# Fitting an antibody Fv to a DUF6504 domain-containing protein

This site asks a binder to cover greasy side chains while accommodating the charged ones beside them. It lies mostly on the strands of a DUF6504 domain-containing protein from Candidatus Hakubella thermalkaliphila, where leucines and aromatic rings sit among arginines, lysines and glutamates. All structures here are computed, and every verdict on binding comes from a prediction of the interface, with nothing measured.

Target sequence: MSKLYHEPIEVEFTKDGFRSFRWRGNYYRIQRVCGLWRERHGWWAQEGEVERLHLRVEAHNQGIYDLYRDRTKGRWYLERIWD

Starting Fv: VH: DVQLQESGPSLVKPSQTLSLTCSVTGDTDIFDIWSWIRKFPGNRLEYMGYVFLSSITFYNPSLKSRISITRDTSKNQYYLDLNSVTTEDTATYYCANDLLDYWGQGTLVTVSA VL: DIVLTQSPATLSVTPGNSVSLSCRASQSVGTNLHWYQQKSHESPRLLIKYASTRHSGIPSRFSGSGSGTDFTLSINSVETEDFGMYFCQQSRIQNYTFGGGTKLEIK

Binder residues are marked HC (heavy chain) or LC (light chain), and unmarked residues are the target's. Numbering is sequential along each chain. Every trial is compared with the template, the best design so far.

Initially, HC Phe31, Ile33, Tyr50 and Phe52 cover a hydrophobic patch around target Phe13, Leu36 and Leu53. HC Asp98 pairs with target Arg38, while the light chain meets the stretch from Leu36 to Arg40, along with Glu51.

## Trial 1: CDR-H3 and CDR-L3

HC Asp98Trp/LC Ser91Val is predicted to weaken binding. The tryptophan lies against target Leu36, Trp37 and Arg38 but cannot replace the aspartate's salt bridge to Arg38. The valine loses the serine's faint touch on Trp37. Giving up the charge pair may outweigh the added surface, though either substitution could be responsible. The template stays.

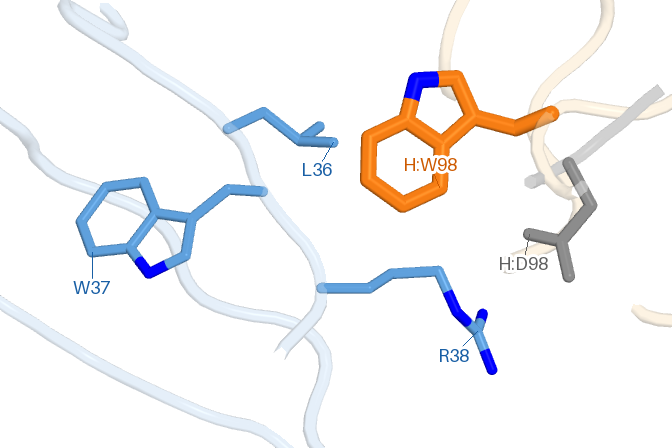
HC Asp98Trp beside target Leu36, Trp37 and Arg38, with the old side chain gray, the new one orange and target residues blue. Here and below, any dashes link polar atoms that lie close in one sampled model; the text follows the consensus of the predictions, so the two can differ.

## Trial 2: CDR-L3

LC Arg92Ser is expected to reduce affinity. The arginine rests against target Trp37, whereas serine makes no lasting contact, and the pose shifts. An arginine can lay its long chain and flat cationic tip against an indole, which seems to be worth more than relief from the nearby positive charge of target Arg56. The arginine is kept.

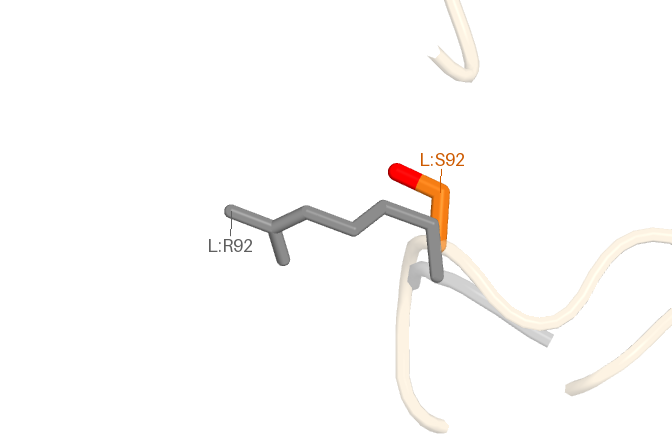
LC Arg92Ser, with the old binder laid onto the new pose and no target residue near enough to draw.

## Trial 3: CDR-H1

HC Ile30Arg/Ile33Leu is predicted to improve binding and becomes the template. HC Arg30 grazes target Thr72, where isoleucine had no stable contact, and HC Leu33 preserves the packing against Leu36. HC Asp32 gains a salt bridge to target Arg69 and HC Ile56 reaches Phe13, while HC Phe31 loses several contacts. The benefit may come from this rearrangement, and neither substitution can be credited alone.

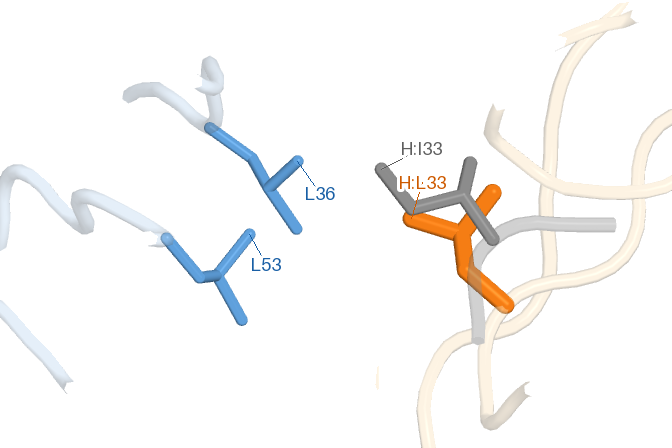
HC Ile33Leu with target Leu36 and Leu53.

## Trial 4: CDR-L2

LC Tyr50His is predicted to impair binding severely. The tyrosine lies against target Arg38, Arg40 and Glu51 and hydrogen bonds to the glutamate. With histidine, the complex cannot be placed reliably. The smaller ring probably cannot provide both that coverage and the hydroxyl's reach, so tyrosine stays.

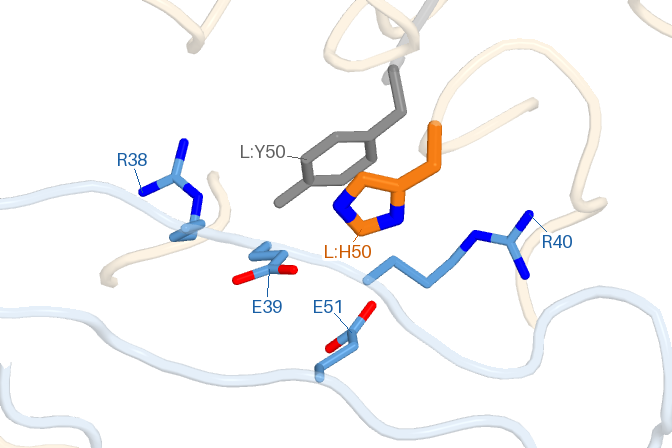
LC Tyr50His among target Arg38, Glu39, Arg40 and Glu51.

## Trial 5: CDR-H1 and CDR-L3

For HC Arg30Ser/LC Arg92Tyr, the prediction is much weaker binding. The pair removes the arginine that brushes target Thr72 and the one lying against Trp37. The resulting pose is too uncertain to show what replaces them, and neither substitution is kept.

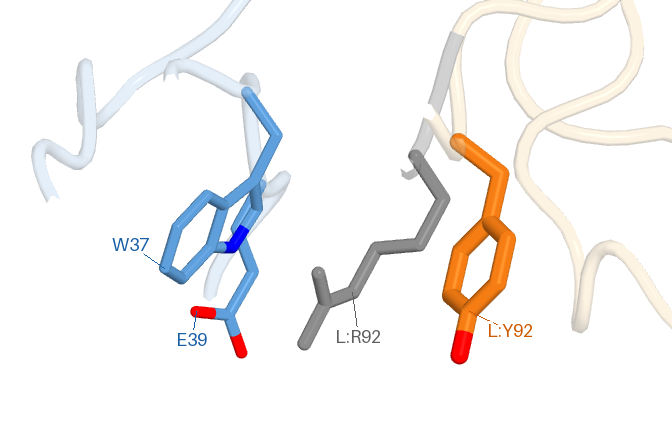
LC Arg92Tyr with target Trp37 and Glu39.

## Trial 6: CDR-L2 and CDR-L3

LC Ser52Asn/Arg92Ile is expected to reduce affinity sharply. LC Asn52 only skims target Arg40, as serine does, while LC Ile92 loses the contact with Trp37. New heavy-chain contacts with target Arg71 apparently fail to compensate. The template is unchanged.

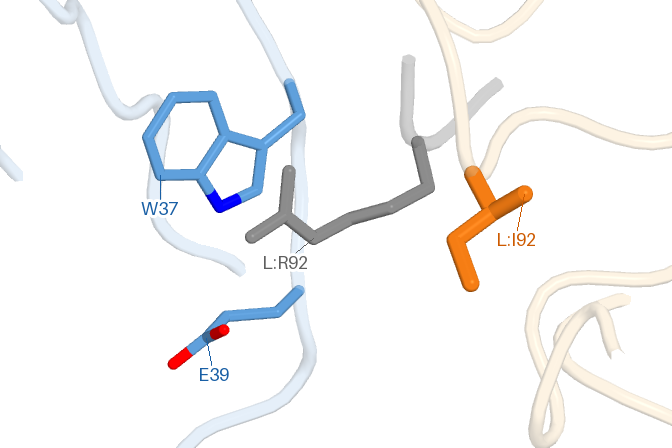
LC Arg92Ile near target Trp37 and Glu39.

## Trial 7: CDR-L3

LC Arg92Ile alone is predicted to weaken binding greatly, and it yields no dependable pose. This substitution is therefore enough for a large loss without the change at LC 52. A short, branched hydrocarbon seems a poor stand-in for arginine against target Trp37, and it is dropped.

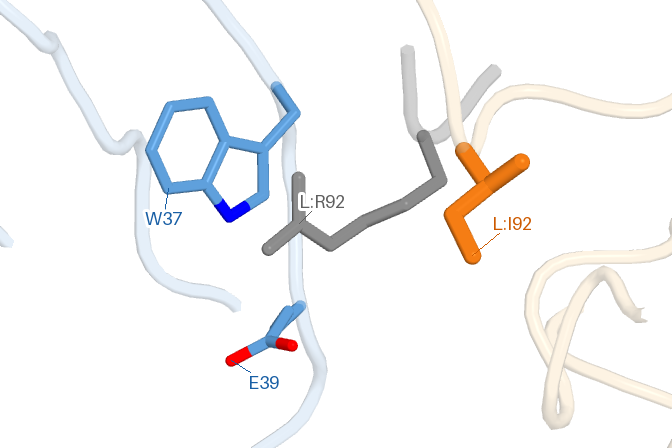
The lone LC Arg92Ile substitution with target Trp37 and Glu39.

## Trial 8: CDR-H1 and CDR-H3

HC Asp32Ser/Asp98Glu is predicted to impair binding. In the template, HC Asp32 forms salt bridges with target Arg38 and Arg69, and HC Asp98 also pairs with Arg38. Serine keeps only a light touch on Arg38, and glutamate merely grazes Arg71. Glutamate retains the charge without the pairing, which suggests that placement matters, although the substitutions are not separated. Both aspartates stay.

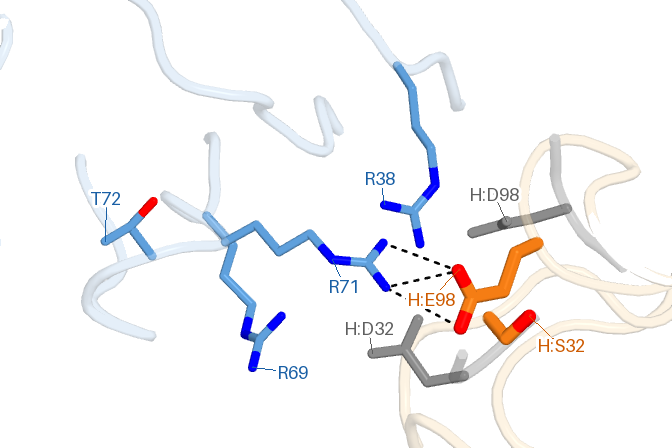
HC Asp32Ser/Asp98Glu with target Arg38, Arg69, Arg71 and Thr72.

## Trial 9: CDR-H1 and CDR-L3

A large reduction in affinity is expected from HC Asp29Gln/LC Arg92Tyr. It removes a negative charge near target Thr72 and Lys73, together with the arginine against Trp37. No trustworthy pose emerges to explain the loss, and the template stands.

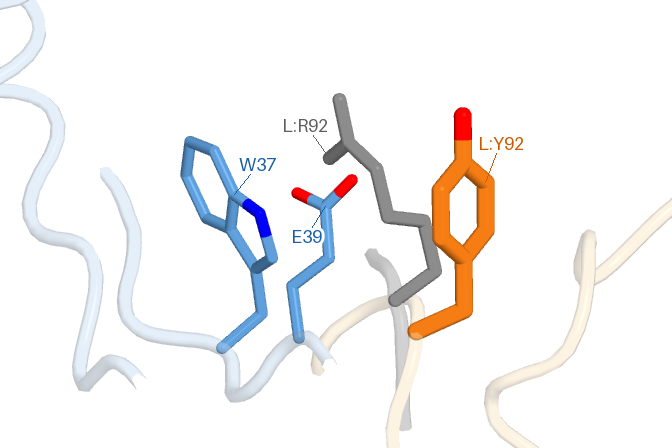
LC Arg92Tyr beside target Trp37 and Glu39.

## Trial 10: CDR-H3 and CDR-L3

HC Asp98Ala/LC Arg92Trp is predicted to weaken binding substantially and is set aside. Alanine cannot form a salt bridge with target Arg38, and tryptophan puts a bulky neutral ring where arginine meets Trp37. Both changes could hurt, but the modelled pose is too doubtful to say how.

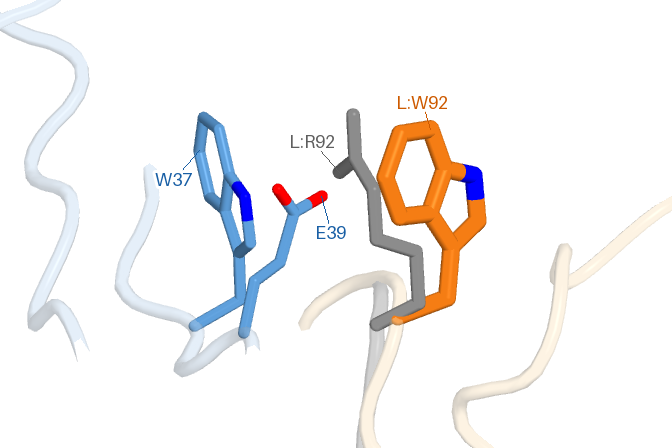
LC Arg92Trp laid onto the earlier design's pose, with target Trp37 and Glu39.

## Trial 11: CDR-H1 and CDR-L3

With HC Asp29Phe/LC Arg92Val, predicted binding is badly impaired. Hydrophobic side chains replace the acid near target Lys73 and the arginine against Trp37, and the complex has no convincing pose. Valine may share isoleucine's shortcoming, though the phenylalanine could contribute. Neither is carried forward.

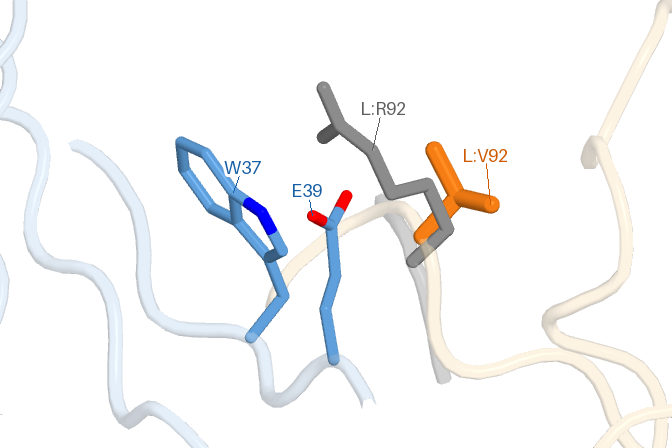
LC Arg92Val laid onto the earlier design's pose, beside target Trp37 and Glu39.

## Trial 12: CDR-H1 and CDR-H2

HC Thr28Ser/Tyr50Ile is expected to enhance affinity, making it the new template. HC 28 has no persistent target contact either way, and HC Ile50 gives up the tyrosine's contact with Leu36. The gains appear elsewhere: HC Leu33 reaches target Leu53, HC Phe52 reaches Phe13, and HC Phe58 meets Val33. Removing the ring may let its neighbours settle onto the patch, though this is not tested alone. Meanwhile, LC Arg92 loses its packing against Trp37 and LC Tyr96 its hydrogen bond to the Leu36 backbone.

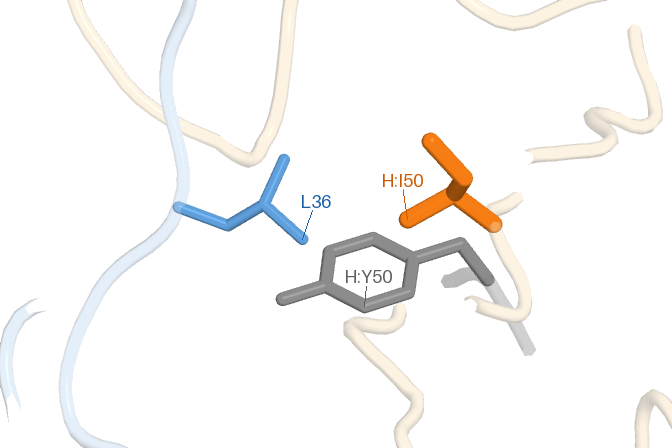
HC Tyr50Ile with target Leu36.

## Trial 13: CDR-L3

LC Ser91Tyr/Tyr96Met is predicted to weaken binding. Both original residues lightly touch target Trp37 and Arg38. The new tyrosine leans against Arg38, but methionine makes no regular contact. LC Gln94 also leaves Leu36, and HC Asp29 loses a salt bridge to Lys73. These losses may outweigh the new ring contact, and the template stays.

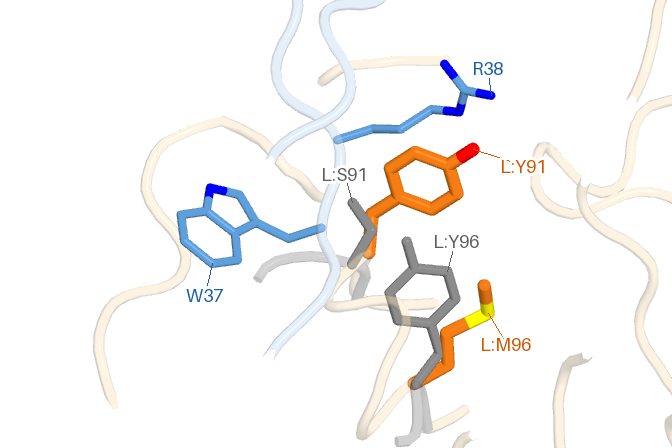
LC Ser91Tyr/Tyr96Met with target Trp37 and Arg38.

## Trial 14: CDR-H1

HC Arg30Pro/Leu33Tyr is expected to reduce affinity. The backbone hydrogen bond from HC 30 to target Thr72 disappears, plausibly because proline constrains the loop and lacks an amide hydrogen. Tyrosine still touches Leu36 but misses Leu53, which leucine reaches. HC Asp29 trades Lys73 for Arg69 and Arg71, and HC Asp32 loses Arg69. The pair is not retained.

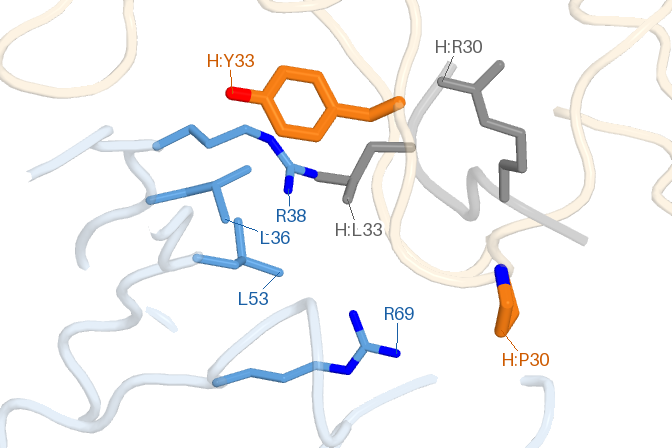
HC Arg30Pro/Leu33Tyr with target Leu36, Arg38, Leu53 and Arg69.

## Trial 15: CDR-L3

LC Ser91Asn is predicted to strengthen binding and joins the template. Like serine, asparagine only brushes target Trp37 and Arg38, so its own contacts do not explain the gain. However, LC Asn32 now hydrogen bonds to the Arg38 backbone and LC Tyr96 to the Leu36 backbone, while LC Gln94 loses contact with Leu36. The asparagine may help align its neighbours with this strand.

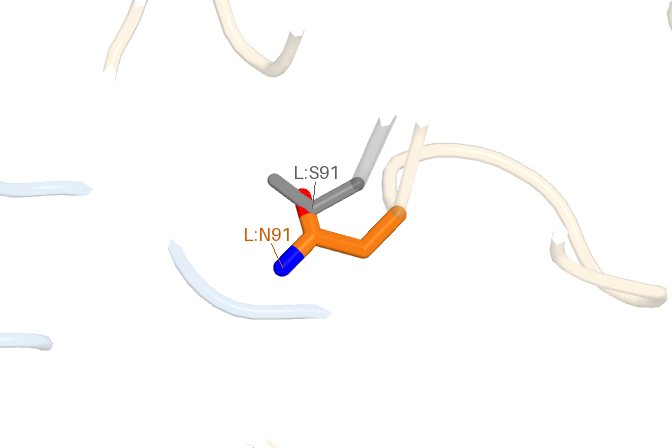
LC Ser91Asn, with no target residue close enough to draw.

## Trial 16: CDR-L3

LC Arg92Ser/Tyr96Trp is predicted to impair binding heavily. In this template LC Arg92 again rests against target Trp37, which serine hardly reaches. Tryptophan contacts Leu36 but gives up the tyrosine's hydrogen bond to its backbone. Packing apparently cannot make up for these losses, and the template is kept.

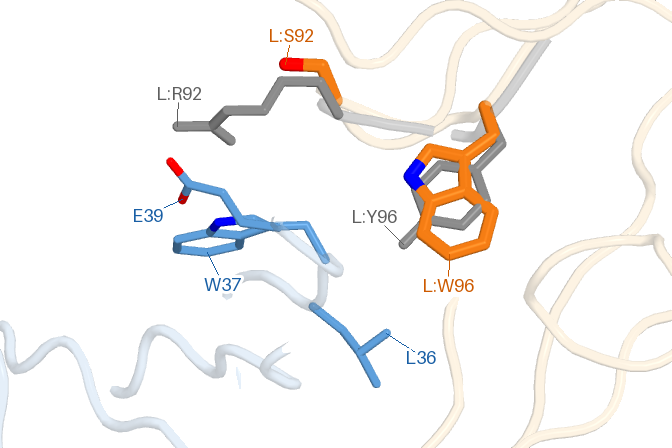
LC Arg92Ser/Tyr96Trp with target Leu36, Trp37 and Glu39.

## Trial 17: CDR-H2 and CDR-L3

HC Phe52Leu/LC Arg92Tyr is expected to reduce affinity and is not adopted. The phenylalanine spans target Phe13, Leu36, Leu53, Leu55 and Trp76, whereas leucine keeps only Leu53 and Leu55. HC Ile56 and Phe58 also lose Val33, and LC Tyr92 just grazes Trp37 and Glu39. Thinner hydrophobic coverage is a likely cause, though both substitutions may contribute.

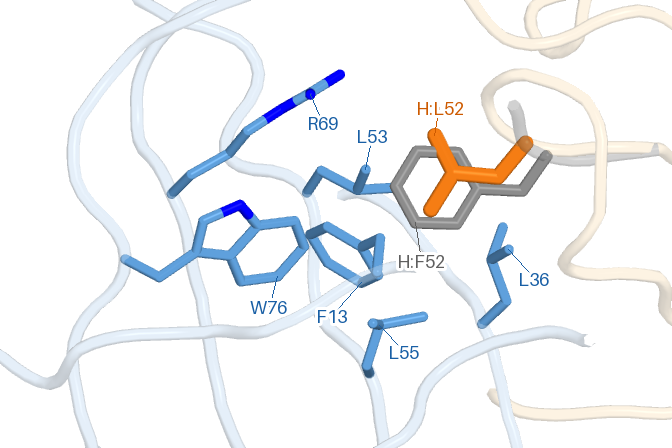
HC Phe52Leu among target Phe13, Leu36, Leu53, Leu55, Arg69 and Trp76.

## What this target wants from a binder

The best design is the template from trial 15, carrying HC Thr28Ser/Ile30Arg/Ile33Leu/Tyr50Ile and LC Ser91Asn. It is predicted to bind far more strongly than the starting Fv, with a confidently modelled interface.

Final Fv: VH: DVQLQESGPSLVKPSQTLSLTCSVTGDSDRFDLWSWIRKFPGNRLEYMGIVFLSSITFYNPSLKSRISITRDTSKNQYYLDLNSVTTEDTATYYCANDLLDYWGQGTLVTVSA VL: DIVLTQSPATLSVTPGNSVSLSCRASQSVGTNLHWYQQKSHESPRLLIKYASTRHSGIPSRFSGSGSGTDFTLSINSVETEDFGMYFCQQNRIQNYTFGGGTKLEIK

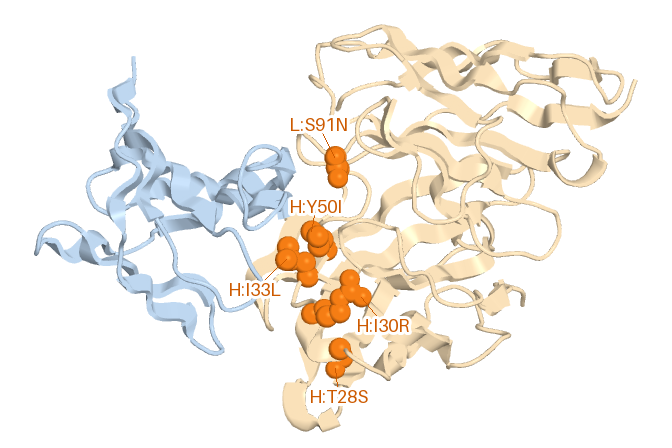
The whole final complex, with the target pale blue, the binder pale orange and side chains that differ from the start as orange spheres.

The predictions favor a hydrophobic core with an aromatic ring at HC 52, supported by HC Leu33, Leu53, Ile56 and Phe58, covering target Phe13, Val33, Leu36, Leu53, Leu55 and Trp76. Around it, they favor aspartates at HC 29, 32 and 98, paired with target Lys73, Arg69 and Arg38 respectively. Much of this evidence comes from paired substitutions, so individual contributions remain uncertain.

On the light chain, the clearest predicted preferences are tyrosine at LC 50, against target Arg40 and Glu51, and arginine at LC 92, against Trp37. Asparagine is favored over serine at LC 91, where it accompanies hydrogen bonds from LC Asn32 and Tyr96 to the target backbone.

The predictions argue against shrinking the ring at LC 50, trading salt bridges for bulk, or replacing LC Arg92, since every variant lacking it fares worse than its template, whether the replacement is small, branched or aromatic.